# How a three-helix minibinder grips a Geobacillus bacterial Ig domain, mutation by mutation

The starting design is a 78-residue minibinder that lays two of its three helices, 1 and 3, against the target, while helix 2 stays off the surface. The target is a bacterial Ig domain-containing protein from Geobacillus, and the sequence here may be just one domain of it. Both the complexes and the verdicts on binding below come from computation; nothing has been measured.

Target sequence: MLRALIYCLAPPPPTVNLVSNKSNVVRGKTVPNGTVSIKINAKVYMGRSDAKGLFNIKITTLAAGTRLYVTVTDKYGYTSKERVVIVVDRIPPAPPTVDSITSKSKVITGKAEANATVIAYVGSQKIGSAKADKYGKYTIKITPKKSGTSIKVVAVDGSGNQSVGKIVKVRP

Starting design: DEEIREYIKYKIEYIYSIAKEFFEKHGAPKDAMKKFDKTYEKLIKFLDKDSGGNEERLEELLDEFEEAMEAALRSALQ

Predicted complex (target, then binder):
Amino acid sequence: MLRALIYCLAPPPPTVNLVSNKSNVVRGKTVPNGTVSIKINAKVYMGRSDAKGLFNIKITTLAAGTRLYVTVTDKYGYTSKERVVIVVDRIPPAPPTVDSITSKSKVITGKAEANATVIAYVGSQKIGSAKADKYGKYTIKITPKKSGTSIKVVAVDGSGNQSVGKIVKVRP
Amino acid sequence: DEEIREYIKYKIEYIYSIAKEFFEKHGAPKDAMKKFDKTYEKLIKFLDKDSGGNEERLEELLDEFEEAMEAALRSALQ
């Protein structure tokens, strides 16, 4: 009978928004007025969902790769299965270093986080990119730019986080 | 009560997802599936628009959803 299922069927695992190593809260949606439990290692964090089923549970910041096990117990005492959430890395890589560039240069070289994608811009226009090797060395092929041109170089890690740009001027 | 209607909506969405997966896996007839989907859509649309509305209409829509679900179940098990 449908009415019995509405009240006696355990709720599904909560929906949990992305959690990163910059997060200090866990947000999501679940059954209204439920008790939400977040198990992280040996610790348990508790909170409640509101009348719309929204929850916001304060946590300490966590290392990337940390596993969260999220459940809800509805107001009738039925407990969901676990939602597994893995903390993603949102810490951007360090800005790359950029070797001196002249108006004759056909490449941009330097150091960046190992295996990062290094991208060069003039204004908003991408002028080249390359992957840094396992030692952090990169070589971006470009067309020569006029002396005085400002070039911005960024690194993007495997998680898609972009560094602060390193700005260099093309020398004569 | 807004909380009760949100609770019912949440549970109906969940019940629908479970039943839909089961019917697709067991090959419920396409017309039975369409009827089931239509009753679900009507029920959810009502719950979205009328958070404190006509209780008699809600019971009617719940009955229609349940009836369509049972019909699809019988068709999938034949």

Helix 1 does most of the touching. Binder I8, I12 and I15 rest on the target's greasy N-terminal stretch, around L2, L5 and I6, while binder Y10 and Y14 reach its prolines. Binder Y7 hydrogen-bonds to the backbone of target I6 and to target D74. On helix 3, binder E59, D63 and E66 form salt bridges with target R3, and F65 covers target L2.

Each mutant below is built on the running best, meaning the best design so far.

## The start of helix 1 and the target's K75 side

The first mutant combines I4->E, near the start of helix 1, with F65->M, on helix 3. The calculation favors it, and it becomes the running best. Binder I4 has only a slight contact with target K75, whereas E4 forms a salt bridge with it. M65 still covers target L2, now joined by binder M69, while binder L62 lets go of L2. Opposite charges at E4 and K75 probably help, though the two mutations are not separated.

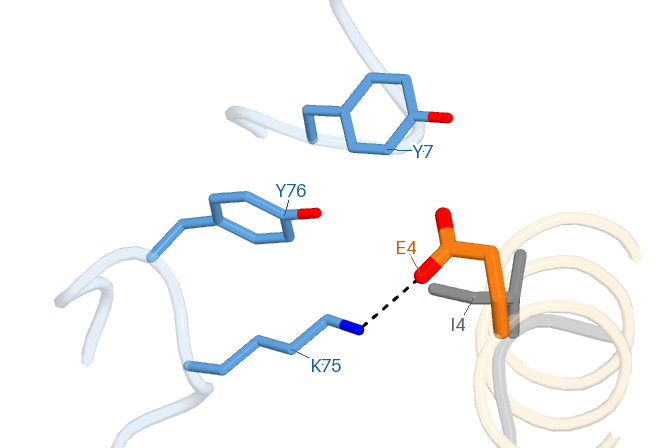
Close-up of I4E, with the old side chain in gray, the new one in orange and target residues Y7, K75 and Y76 in blue. These views use one predicted model apiece and draw its polar contacts as dashes; some don't hold up in repeat predictions, and the text doesn't count them.

Next come E3->K and K11->Y, both on helix 1. Predicted affinity falls, so the running best stays. Binder E3 hydrogen-bonds to target N33 and rests on N33 and A51; K3 keeps only faint contact with them. Position 11 looks healthier: K11 bonds to the backbone of target I6 and L9 and pairs with D74, and Y11 still bonds to L9 and D74 while covering I6, L9, P11 and V31. The weak spot is therefore more likely K3, which puts a positive charge on the side of the site where target K75 sits.

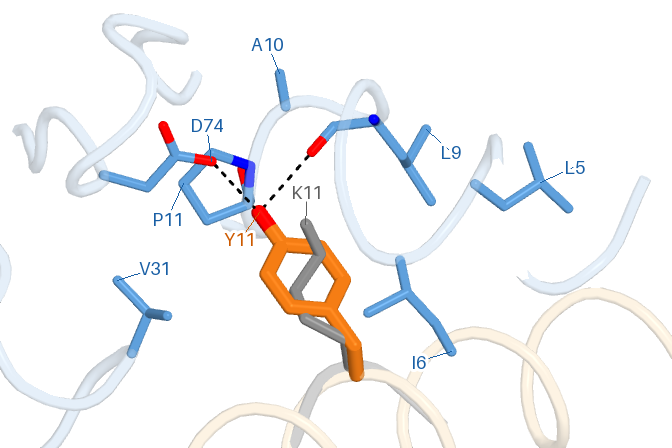
Close-up of K11Y with target residues L5, I6, L9, A10, P11, V31 and D74.

A four-part mutant follows: Y7->F and I12->E on helix 1, E59->S and L62->Y on helix 3. It is expected to reduce affinity greatly and is dropped. The model gives no trustworthy placement for it, so there are no new contacts to compare. What is at stake is clear from the running best: binder Y7's hydrogen bond to the backbone of target I6, I12's packing on L2 and I6, and E59's salt bridge with R3. One likely problem is E12, a charge placed against greasy residues.

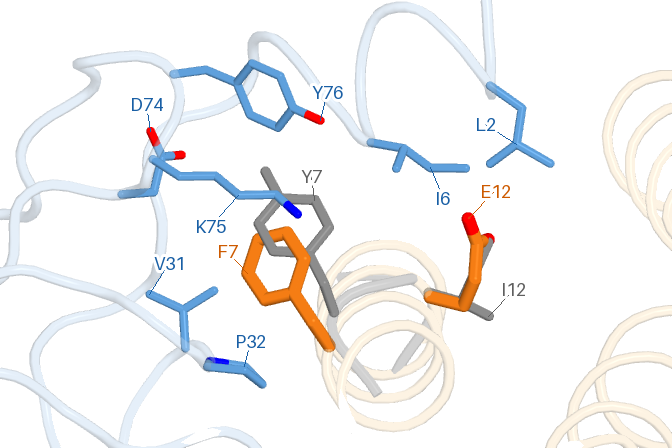
Close-up of Y7F and I12E, the variant laid onto the earlier design's pose, with target residues L2, I6, V31, P32, D74, K75 and Y76.

## Helix 3 and target R3

This mutant stays on helix 3 with L62->I and D63->A. It is disfavored by the calculation and is not kept. I62 actually gains some packing, touching target L2 as well as R3. D63, however, has a salt bridge with target R3, and A63 merely grazes that residue. Losing a negative charge opposite an arginine is the probable cost.

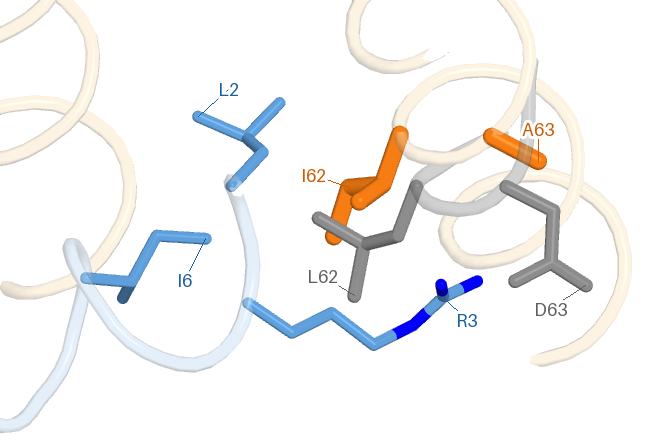
Close-up of L62I and D63A with target residues L2, R3 and I6.

Another four-part mutant has K38->E, T39->S and F46->Y on helix 2, plus E66->D on helix 3. Predicted affinity is essentially unchanged, and the running best stands. The helix 2 positions have no steady contact with the target before or after. At position 66, the shorter D66 keeps a hydrogen bond to the backbone of target L2 but loses the one to M1 and the salt bridge with R3. That loss may be tolerable because binder E59 and D63 still pair with R3.

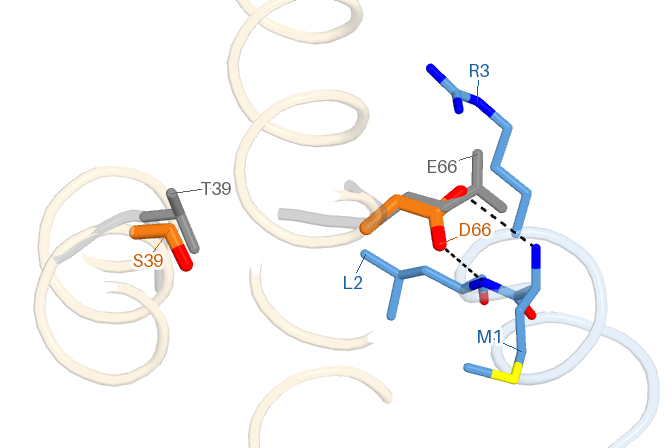
Close-up of E66D and T39S with target residues M1, L2 and R3.

Now I18->R, toward the far end of helix 1, is paired with E66->W on helix 3. The pair is predicted to diminish binding severely, and it is set aside. Binder I18 only grazes target L9, and R18 finds no steady partner. W66 covers target M1 and L2 but gives up every hydrogen bond and the salt bridge that E66 makes. Binder E59 also loses its backbone hydrogen bond to R3. Tryptophan has no carboxylate to offer here, which aspartate does, and that may be part of the problem.

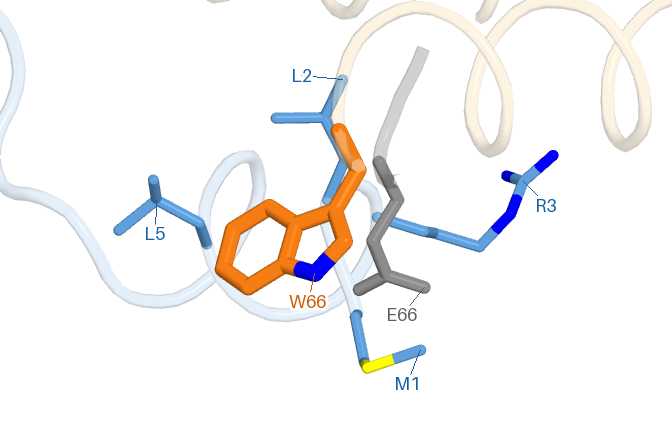
Close-up of E66W with target residues M1, L2, R3 and L5.

## The middle of helix 1 and the target's N-terminal stretch

Here E3->D is combined with I15->H, both on helix 1. Predicted affinity drops sharply, and the running best is unchanged. The model cannot place this mutant with confidence, so its contacts are unknown. In the running best, binder I15 sits among target L2, L5 and I6, all greasy. Histidine is more polar and likely a poor match for them, although the shortened acid at position 3 could contribute too.

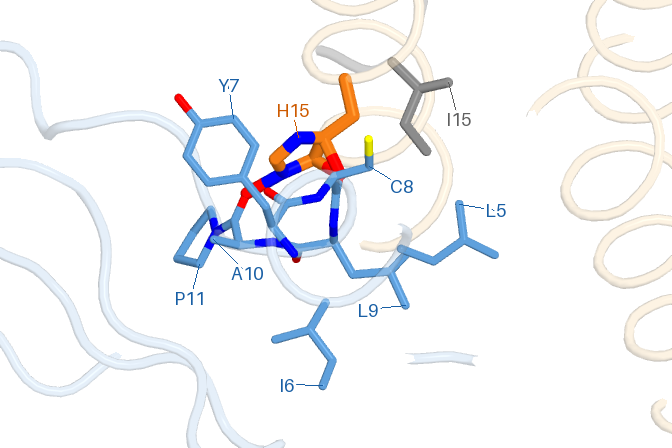
Close-up of I15H with target residues L5, I6, Y7, C8, L9, A10 and P11.

The next mutant carries E3->Q and K11->Q on helix 1, with E59->F and E66->D on helix 3. The calculation disfavors it strongly, and it goes no further. Q3 keeps its hydrogen bond to target N33, and Q11 keeps its bonds to the backbone of I6 and L9 but not K11's salt bridge with D74. On helix 3, F59 rests on target R3 without pairing with it, and D66 also lacks its salt bridge. Stripping two negative partners from R3 at once is a plausible cause.

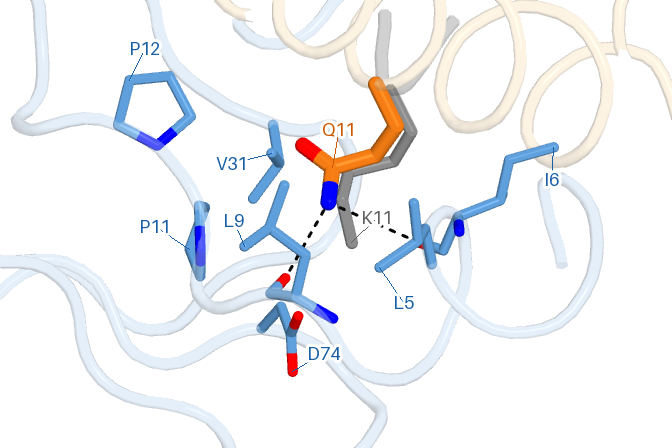
Close-up of K11Q with target residues L5, I6, L9, P11, P12, V31 and D74.

Position 11 changes again in K11->M, alongside E41->D on helix 2 and E56->A and E66->D on helix 3. This mutant is expected to enhance affinity, and all four mutations enter the running best. M11 gives up K11's hydrogen bonds and salt bridge, but covers target I6, L9 and P11. D66 keeps its bonds to the backbone of M1 and L2 without the R3 salt bridge, and binder E3 now pairs with K75. Positions 41 and 56 touch nothing. A flexible, greasy methionine plausibly suits this greasy patch, but the group is not taken apart.

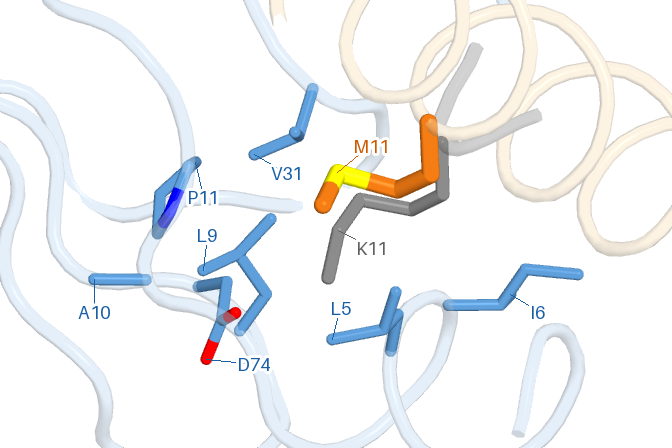
Close-up of K11M with target residues L5, I6, L9, A10, P11, V31 and D74.

Two more helix 1 mutations come together, I12->V and A19->F. Predicted affinity rises, and the pair is carried forward. V12 is smaller and keeps target I6 but not L2. F19 reaches target L5, where A19 has no steady contact. Elsewhere, binder Y7 regains its hydrogen bond to D74, and L73 on helix 3 settles on M1. The added greasy surface of F19 may outweigh what V12 gives up.

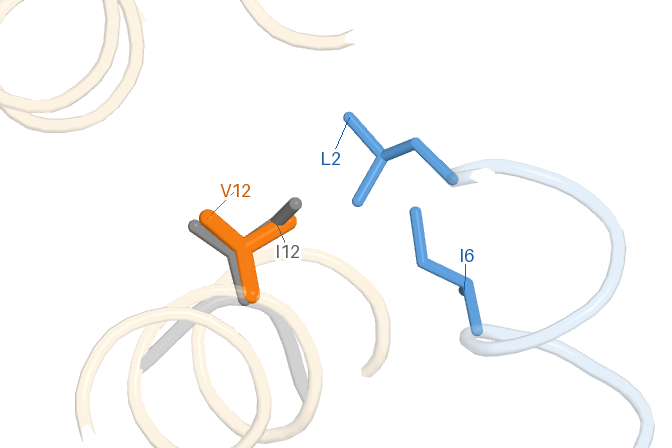
Close-up of I12V with target residues L2 and I6.

## The proline side and the core of helix 1

E6->L and Y14->H, again on helix 1, make up this mutant. The calculation sees no real difference, so the running best remains. L6 rests on target P32 and K52, which E6 hardly meets. H14 trades Y14's contact with L9 for a hydrogen bond to the backbone of A10, and stays on the prolines. Against that, binder E2 and E3 lose their salt bridges with K52 and K75. Gains and losses seem to cancel.

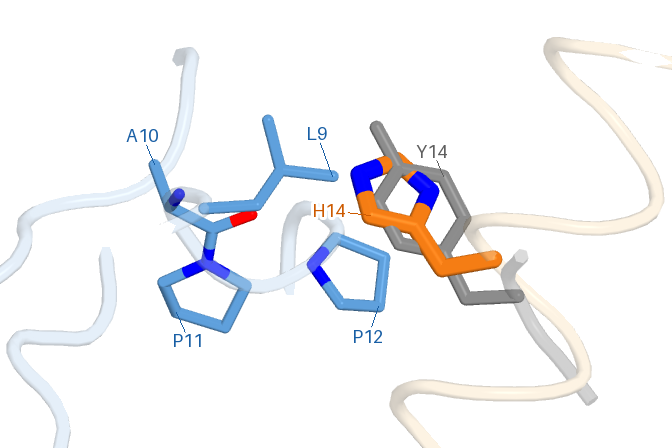
Close-up of Y14H with target residues L9, A10, P11 and P12.

Four mutations follow: M11->F, Y14->N and I15->R on helix 1, and D63->M on helix 3. Together they are predicted to weaken binding greatly, and none is kept. No reliable pose emerges. In the running best, M11 and I15 cover greasy target residues, Y14 touches L9 and P12, and D63 pairs with R3. The likeliest offender is R15, a charge set among L2, L5 and I6, but D63->M also removes a partner from R3.

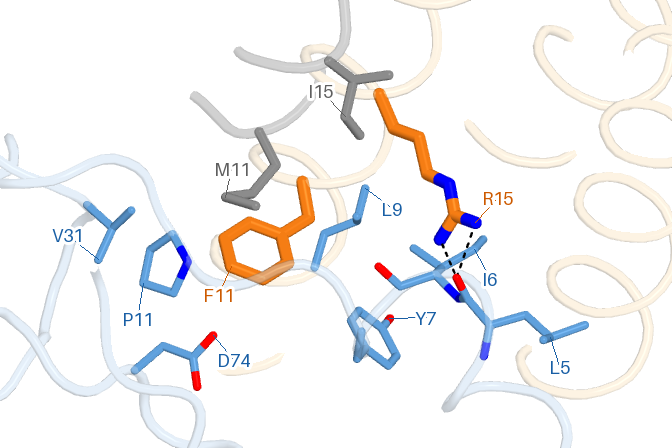
Close-up of M11F and I15R with target residues L5, I6, Y7, L9, P11, V31 and D74.

Y7->W on helix 1 is tried with M65->S on helix 3. Predicted affinity falls steeply, and the running best holds. W7 touches the same target residues as Y7 but loses both hydrogen bonds, to the backbone of I6 and to D74. S65 hardly reaches L2, and the salt bridges from binder E2 and E3 disappear. Since the packing at position 7 survives, the missing hydrogen bonds are a reasonable suspect, together with the small, polar S65.

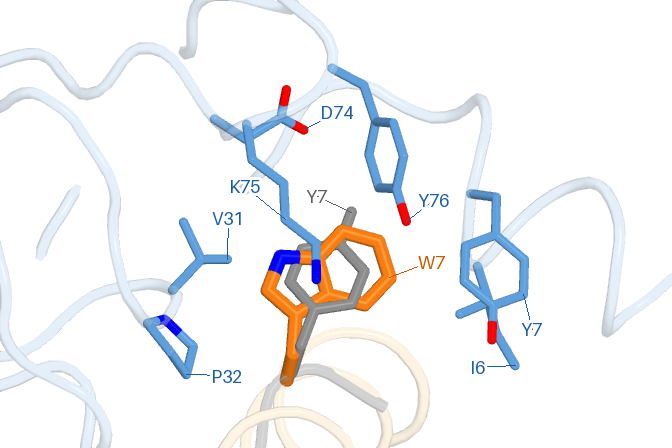
Close-up of Y7W with target residues I6, Y7, V31, P32, D74, K75 and Y76.

This mutant has Y7->L, I8->V and I18->V on helix 1, and D66->H on helix 3. It is heavily disfavored by the calculation and is discarded. L7 makes neither of Y7's hydrogen bonds and leaves target I6 and K75. V8 only brushes I6, and H66 rests on M1 and L2 without bonding to their backbone. Binder D63 loses its salt bridge with R3, and F19 leaves L5. Leucine has no hydroxyl to replace tyrosine's, which probably hurts, but the damage is spread widely.

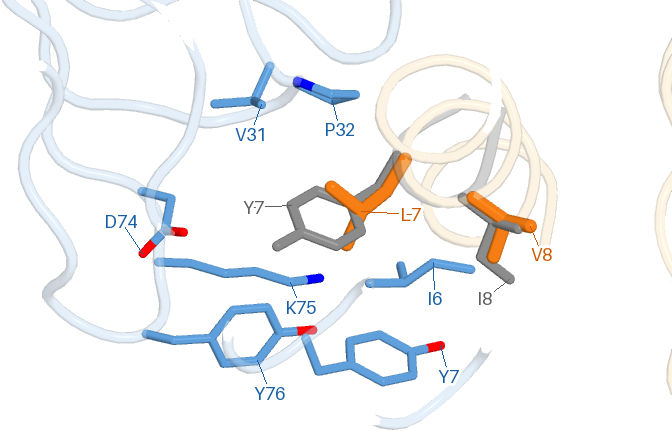
Close-up of Y7L and I8V with target residues I6, Y7, V31, P32, D74, K75 and Y76.

Finally, I8->Q, Y14->H and I15->S on helix 1 join D66->Y on helix 3. A large loss of affinity is predicted, and the running best is untouched. Again the pose is too uncertain to read. Binder I8 and I15 both rest on greasy target residues, so replacing them with polar glutamine and serine is the likely trouble. Y14->H looks less suspect, having come through neutrally beside E6->L.

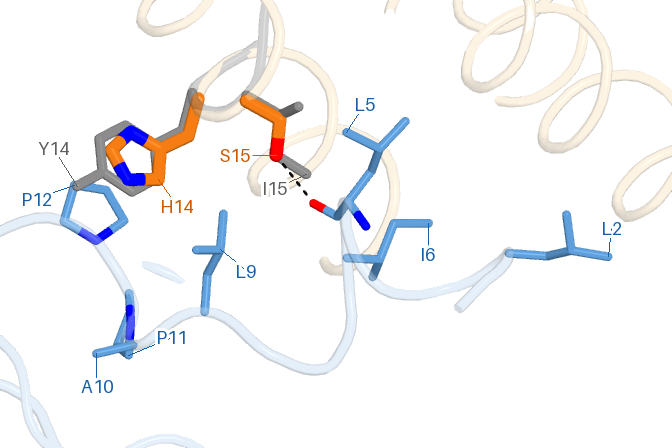
Close-up of Y14H and I15S with target residues L2, L5, I6, L9, A10, P11 and P12.

## The best design and what this target wants

The best design is therefore the one completed by I12->V and A19->F, and its predicted affinity is far above that of the start.

Final design: DEEEREYIKYMVEYIYSIFKEFFEKHGAPKDAMKKFDKTYDKLIKFLDKDSGGNEARLEELLDEMDEAMEAALRSALQ

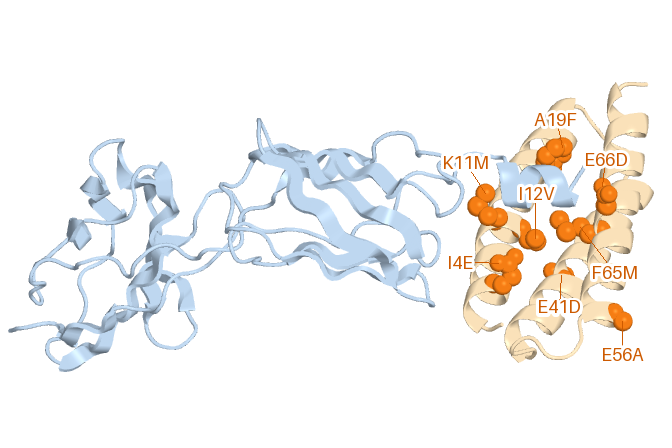
The whole final complex, with the target in pale blue, the binder in pale orange and the side chains that differ from the start as orange spheres.

The predictions favor a greasy face on helix 1 against the target's L2, L5, I6 and L9. Position 15 is best left as isoleucine: histidine, arginine and serine all sit in mutants that fall badly. Position 8 also seems to want isoleucine, position 12 accepts valine, and phenylalanine at 19 and methionine at 11 belong to improving mutants. Tyrosine at 7 looks valuable for combining packing with hydrogen bonds; phenylalanine, tryptophan and leucine all appear in strongly disfavored mutants, though never alone.

Around the target's charges, the predictions favor acids: glutamate at 3 and 4 near K75, and E59 and D63 facing R3. Position 66 takes aspartate or glutamate, whose side chains can bond to the backbone of M1 and L2, while tryptophan, histidine and tyrosine there accompany large losses. Position 65 is better served by methionine than by serine.

What to avoid, then, is polar or charged side chains in the greasy center and the loss of acids facing R3. Most of these mutations were tested in groups, so the single-position lessons remain inferences.